# Mutating a nanobody against a YARHG domain-containing protein

Target, a YARHG domain-containing protein from unclassified Deltaproteobacteria: MHATWVSLLVWVLLIPEYWVPAVPGREDLGDFRVGKWASAGEFPTLAECEQFRATTIGITSAQGALDAAARFNSGMCLDKEEAQKYLSR

Starting nanobody: QVQLQESGGGLVQAGSSLRLACAATGSTSSILLLGWYRQAPGKQRGMVAIILNSGITFYADSVKGRFTISRDNAKNTVYLQMNSLKPEDTATYYCHALSRNPGAPGSSLGDYWGQGTQVTVSS

Modelled complex:
């Protein structure tokens, strides 16, 4: 009998939705942190998630969409359980 | 395999609006990202707007506030609403899809392009 199992691992690409000053009220310091994370997609493997992230960085960087490129460049590929910790904040 | 068909281009005066549409057919469930690019004579093809499956959108700085990308999932169609058109927006506009390619090891993502639709904005 073949053991049948279903992989429940899903990899999520998280990207910053927006940035906030690292010190509230002190935008003059120029230090920013991610204010909120968003899911940019779900993938069956880490490799596919990282390939999608790299491809979108290339697309957005080459085409003068620097805010988009920064968001993808700051992105993280995490399994769904770990990603949920960021999405619930 | 994804096929893309653009429509909605034309000749308009500056300040006018146009709405481009791109119908996707084929393996549409494998699409990860849809977008609009444009190329004017003598320039490189450049991203105008992209939309992810999640609904997140990105725009080139030159079109922010004037152009809106959206999609109708039931029709597998992506739109570009172009307002306040300028002569600088004159270009061939191409629909683009980035899709998962499950049958090609080492080439896990595929790029698909439409044939383009001309937008000409006269002053």

The target site combines helical residues, including Glu48, Gln51, Phe52, Ile59 and Phe72, with strand residues such as Ile15, Ser39 and Ala40. All structures and outcomes here are computed, not measured.

Each step mutates the incumbent, the best design so far. Residues are the binder's unless assigned to the target, and numbering is sequential along each chain.

## Step 1

Do asparagine in place of Ser108 and proline in place of Leu109 weaken or strengthen the modelled grip?

Prediction: They weaken it, so the starting design stays. In CDR3, Leu109 rests against target Gln51 and Phe52, while Ser108 grazes that glutamine. Neither replacement keeps a steady contact, and Phe58 and Arg100 also lose some packing.

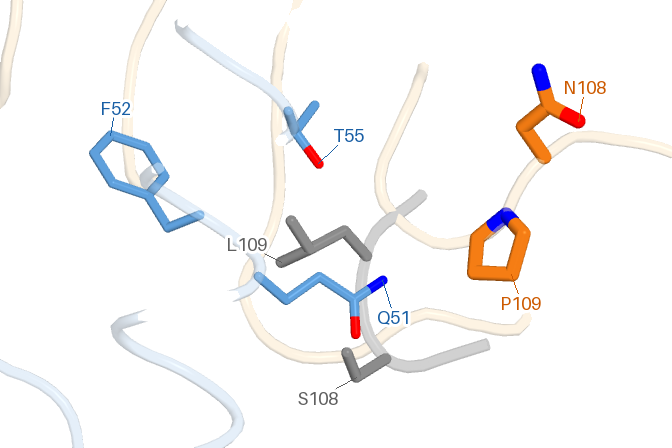
Pro109 and Asn108 near target Gln51 and Phe52, with old side chains gray, new ones orange and target residues blue. Dashes in these pictures mark polar contacts in a single prediction; a bond that most other predictions lack is treated as absent in the text.

## Step 2

Is the variant with serine in place of Phe58 a stronger predicted binder than the incumbent?

Prediction: No, far weaker. This CDR2 ring lies against target Ile15, Ala68, Arg71 and Phe72. With serine, no reliable complex forms, probably because a small polar group cannot cover this largely nonpolar patch.

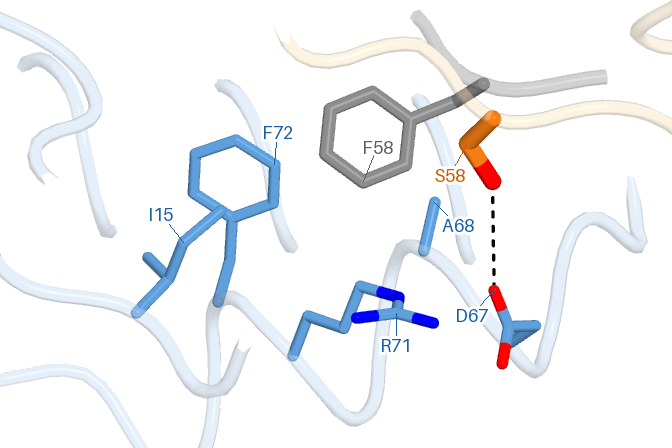
Serine in place of Phe58, with target Ile15, Ala68, Arg71 and Phe72.

## Step 3

Are phenylalanine in place of Leu52, proline in place of Ser54, leucine in place of Ile56 and serine in place of Leu98 expected to hurt binding?

Prediction: Yes, severely. Originally, Leu52 meets target Ala40 and Phe72, Ser54 hydrogen-bonds to target Ser39, and Leu98 covers target Phe52 and Thr55. The variant has no dependable placement, and no single mutation can be blamed.

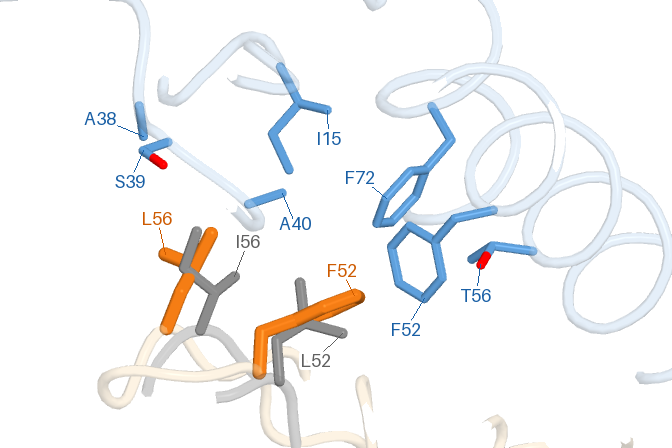
The binder's new Phe52 and Leu56, with target Ile15, Ala40 and Phe72.

## Step 4

Do glutamate in place of Arg100 and alanine in place of Leu109 loosen or tighten the predicted hold?

Prediction: They loosen it greatly. Arg100 forms a salt bridge with target Glu48. Reversing that charge while shrinking Leu109 may combine repulsion with lost packing, and no convincing complex emerges.

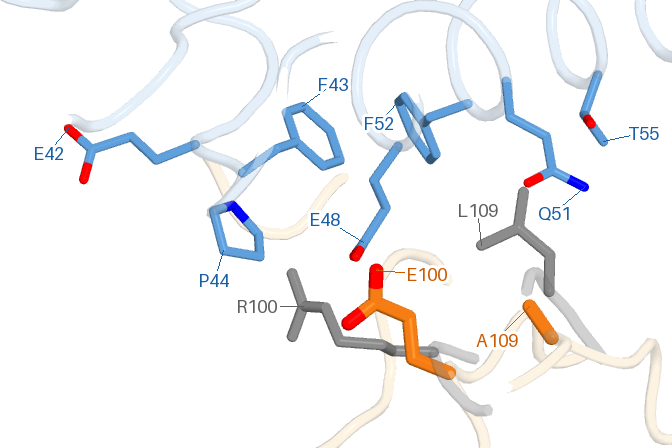
Glu100 and Ala109 overlaid on the incumbent's pose, near target Glu48, Gln51 and Phe52.

## Step 5

Does isoleucine in place of Thr57 make a stronger predicted binder?

Prediction: No, about equivalent, and it is not kept. Threonine brushes target Arg71, whereas isoleucine has no lasting partner. Ser54 and Ile56 gain contact with target Ala40, while Phe58 loses target Ile15.

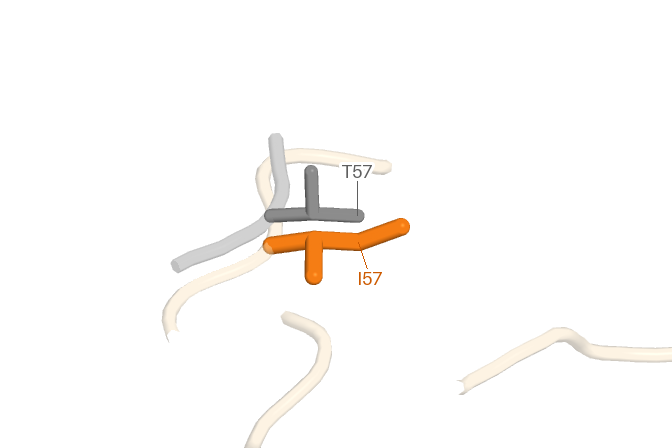
Isoleucine in place of Thr57, with no target residue close enough to draw.

## Step 6

Are leucine in place of Ile56 and aspartate in place of Leu98 predicted to harm the interaction?

Prediction: Yes, badly. Ile56 only skims the target, but Leu98 sits against target Phe52 and Thr55. The cost of burying a charge there could explain why the variant finds no clear pose, although aspartate is not tested alone.

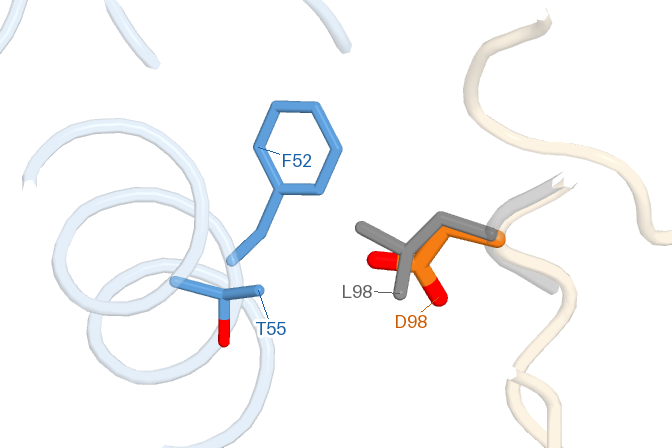
Asp98 overlaid on the incumbent's pose, beside target Phe52 and Thr55.

## Step 7

Do phenylalanine in place of Leu32, tyrosine in place of Phe58, aspartate in place of Tyr59 and arginine in place of Ser108 weaken or strengthen computed binding?

Prediction: They weaken it sharply, leaving no trustworthy pose. Leu32 in CDR1 contacts target Phe43 and Phe52. Enlarging it and Phe58 may crowd the interface, though the two peripheral mutations could also contribute.

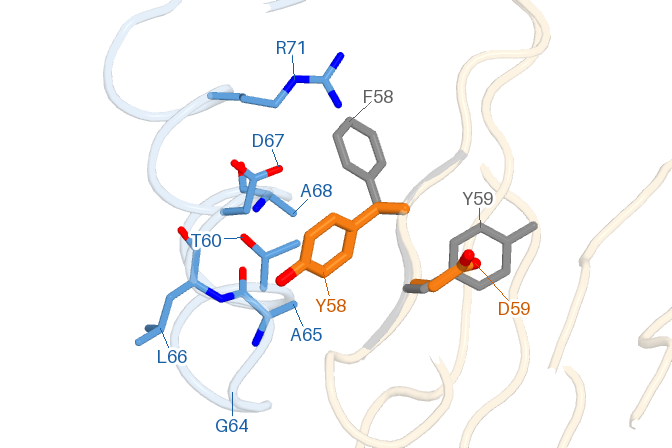
Tyr58 and Asp59 overlaid on the incumbent's pose, near target Ala65, Asp67, Ala68 and Arg71.

## Step 8

Is predicted binding stronger with glycine in place of Leu32, glutamate in place of Leu52, phenylalanine in place of Tyr59 and aspartate in place of Arg100?

Prediction: No, much weaker. Two leucines that touch target phenylalanines disappear, along with the positive partner of target Glu48. Any of these losses might explain the uncertain placement.

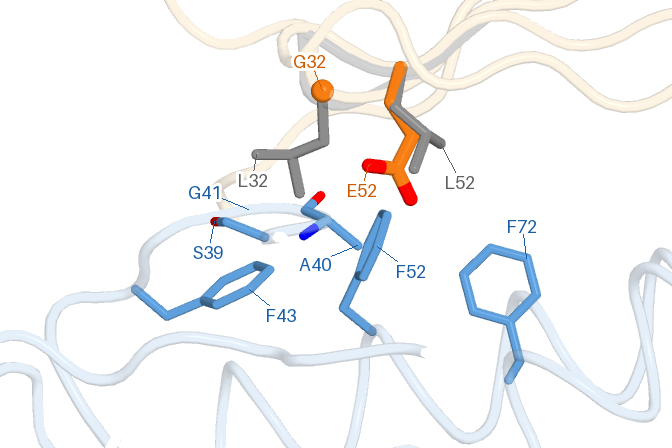
Glu52 and Gly32 overlaid on the incumbent's pose, near target Phe43, Phe52 and Phe72.

## Step 9

Is phenylalanine in place of Leu33 expected to hurt the interaction?

Prediction: Yes, greatly. Leu33 in CDR1 leans on target Phe52, and the variant cannot be placed reliably. Both side chains are hydrophobic, so the ring's size or shape is the likely problem.

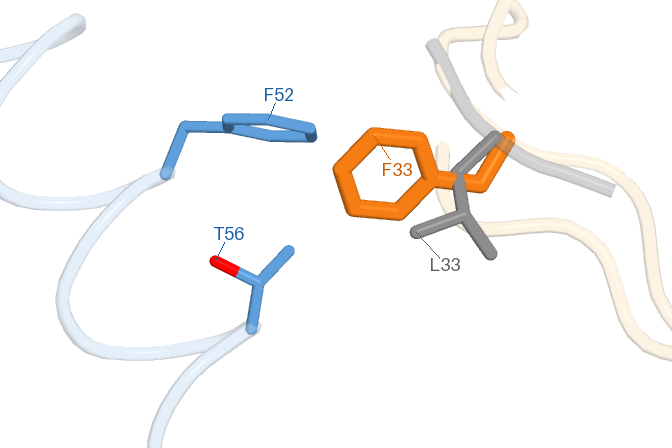
Phe33 overlaid on the incumbent's pose, beside target Phe52 and Thr56.

## Step 10

Does threonine in place of Ser54 weaken or strengthen the modelled grip?

Prediction: It strengthens it, giving a new incumbent. Threonine keeps this CDR2 position's hydrogen bond to the backbone of target Ser39 and adds packing against target Ser39 and Ala40. Its extra methyl group plausibly improves the fit while the hydroxyl preserves the bond.

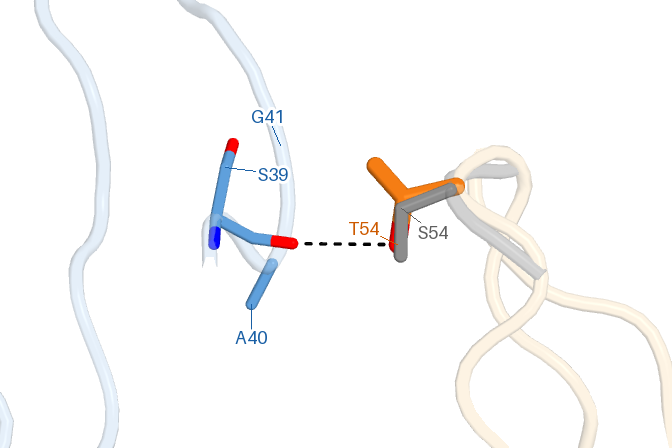
Threonine in place of Ser54, with target Ser39, Ala40 and Gly41.

## Step 11

Do isoleucine in place of Thr28, glutamine in place of Leu32, serine in place of Thr54 and glutamate in place of Ile56 make a stronger predicted binder?

Prediction: No, a far weaker one, without a settled pose. Besides undoing the threonine gain, this puts polar groups where Leu32 faced target phenylalanines and Ile56 met target Ile15, probably a poor match.

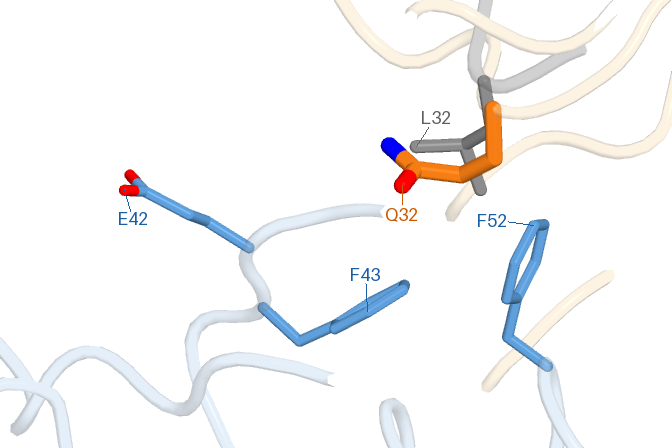
Glutamine in place of Leu32, with target Glu42, Phe43 and Phe52.

## Step 12

Are isoleucine in place of Thr28, asparagine in place of Leu32, glutamate in place of Ile56 and glycine in place of Asn101 expected to impair binding?

Prediction: Yes, severely. No credible complex forms even with Thr54 retained. Thr28 and Asn101 lack stable target contacts, so suspicion again falls on polarity at positions 32 and 56.

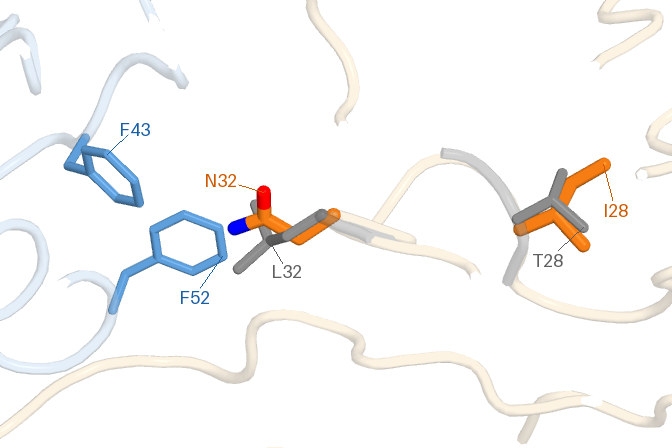
Asn32 and Ile28 overlaid on the incumbent's pose, with target Phe43 and Phe52.

## Step 13

Do leucine in place of Ile56 and phenylalanine in place of Leu109 loosen or tighten the predicted hold?

Prediction: They tighten it, and both carry forward. Position 109 extends its packing from target Gln51 to target Glu48 and Phe52, perhaps through the ring's broader surface. Leu56 keeps target Ile15 and adds target Ala40, while Asp61 reaches target Gly64. Neither mutation earns sole credit.

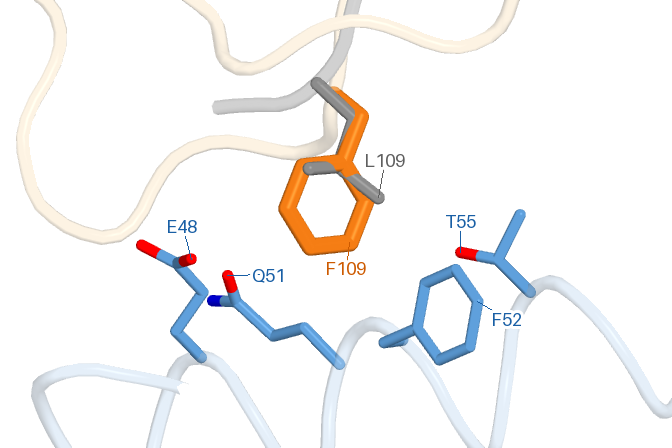
Phenylalanine in place of Leu109, with target Glu48, Gln51 and Phe52.

## Step 14

Is predicted binding stronger with glycine in place of Ser108?

Prediction: No, roughly equivalent, so the incumbent stays. Serine has no persistent contact and glycine merely grazes target Gln51, suggesting this side chain contributes little.

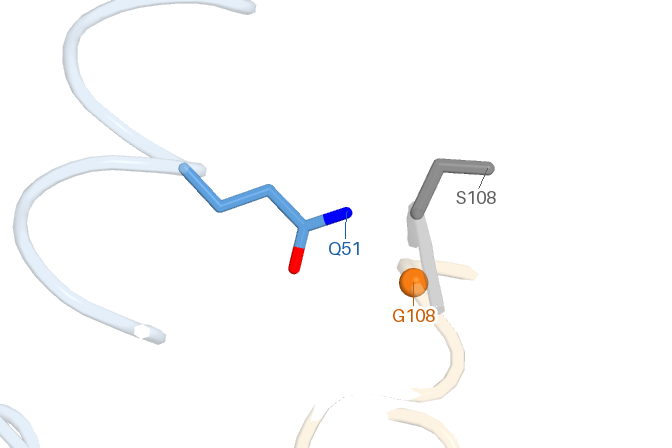
Glycine in place of Ser108, with target Gln51.

## Step 15

Is serine in place of Ala104 expected to hurt the interaction?

Prediction: No, it probably stays the same, as does the incumbent. Neither residue engages the target steadily from this CDR3 position. Asp61 loses target Gly64 at no apparent cost.

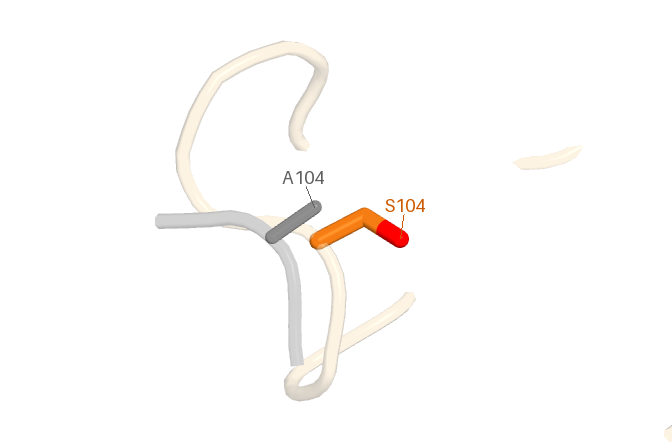
Serine in place of Ala104, with no target residue close enough to draw.

## Step 16

Do leucine in place of Phe58, serine in place of Ala104, glycine in place of Ser108 and glutamate in place of Asp111 weaken or strengthen computed binding?

Prediction: They strengthen it, and all join the incumbent. Leu58 gives up target Ile15 but keeps target Ala68, Arg71 and Phe72, while the longer Glu111 newly reaches target Ile59. Tyr37, Ile50 and Leu52 gain target Gln63, Phe72 and Phe52 respectively, though some other contacts lapse. Since the mutations at 104 and 108 are neutral alone, Leu58, Glu111 or both probably drive the gain.

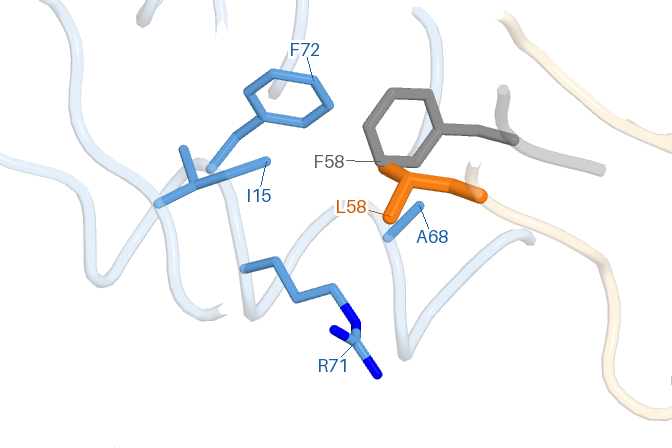
Leucine in place of Phe58, with target Ile15, Ala68, Arg71 and Phe72.

## Step 17

Does serine in place of Gly106 make a stronger predicted binder?

Prediction: No, a comparable one, which is not kept. Glycine lightly touches target Glu48 and Gln51, and serine brushes only the latter.

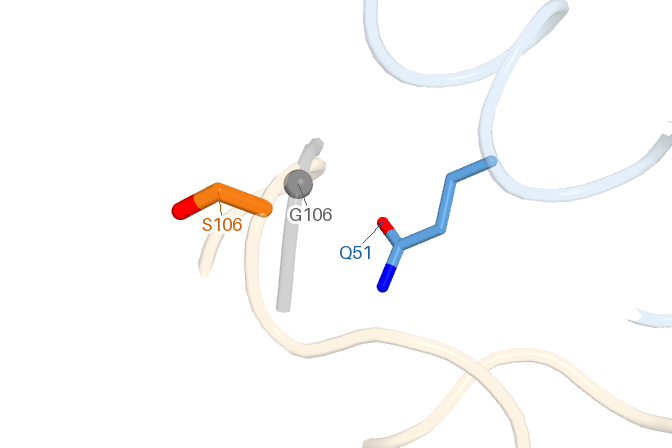
Serine in place of Gly106, with target Gln51.

## Step 18

Are tryptophan in place of Leu33, glutamine in place of Leu52, and glutamate in place of both Leu56 and Gly106 predicted to harm binding?

Prediction: Yes, greatly, with no reliable pose remaining. Leu52 nestles among target Ala40, Phe52 and Phe72, and Leu56 against target Ile15, Glu17 and Ala38. Polar replacements probably suit neither patch, and tryptophan may repeat the trouble with a ring at position 33.

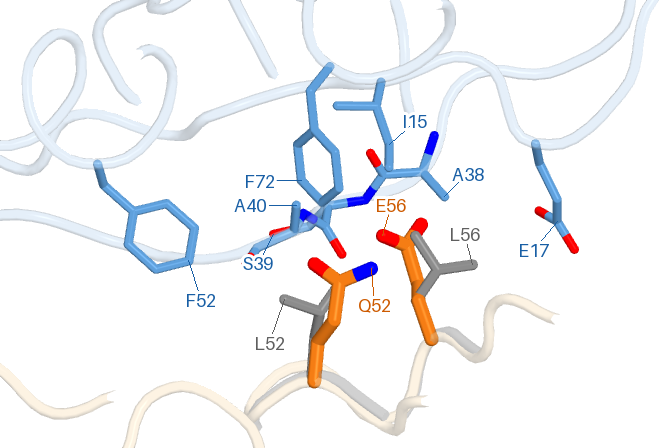
Gln52 and Glu56 overlaid on the incumbent's pose, near target Ile15, Glu17, Phe52 and Phe72.

## Step 19

Do phenylalanine in place of Leu56 and leucine in place of Phe109 weaken or strengthen the modelled grip?

Prediction: They weaken it, and are dropped. Position 56 keeps its partners, but 109 trades target Glu48 for target Thr55, and Leu52 loses target Phe52. Gains elsewhere, including a hydrogen bond from Arg45 to target Gln63, apparently do not compensate. Losing the ring at 109 is a plausible but unproven cause.

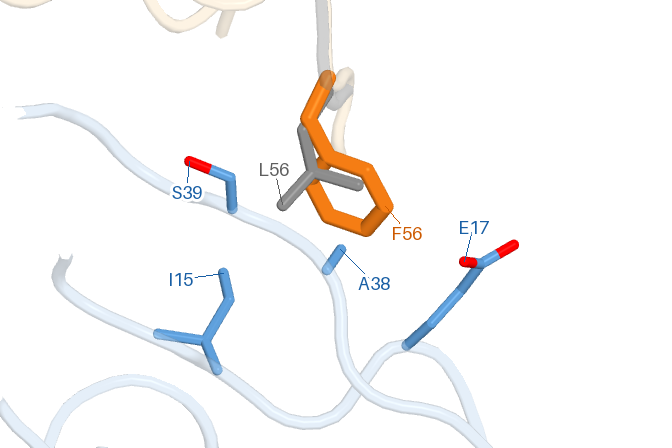
Phenylalanine in place of Leu56, with target Ile15, Glu17 and Ala38.

## What this target wants

The best design comes from step 16 and is predicted to bind far better than the start. It carries Thr54, Leu56, Leu58, Ser104, Gly108, Phe109 and Glu111.

Final sequence: QVQLQESGGGLVQAGSSLRLACAATGSTSSILLLGWYRQAPGKQRGMVAIILNTGLTLYADSVKGRFTISRDNAKNTVYLQMNSLKPEDTATYYCHALSRNPGSPGSGFGEYWGQGTQVTVSS

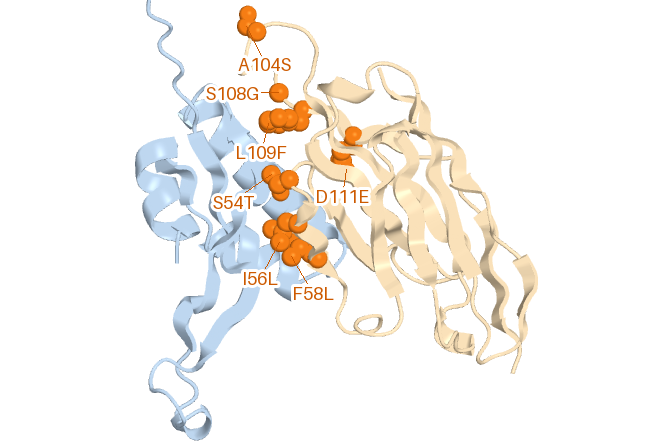
The final complex, with the target pale blue, the binder pale orange and mutated side chains as orange spheres.

The predictions favor hydrophobic coverage of target Phe52 and Phe72, supplied by leucines at 32, 52, 58 and 98 and phenylalanine at 109. Around that core, they favor Thr54 bonding to the backbone of target Ser39, Leu56 against target Ile15, and Arg100 paired with target Glu48.

Single mutations argue against phenylalanine at 33 and serine at 58. Combined mutations warn, less specifically, against polar residues at 32, 52, 56 and 98, acids at 100, and alanine or proline at 109.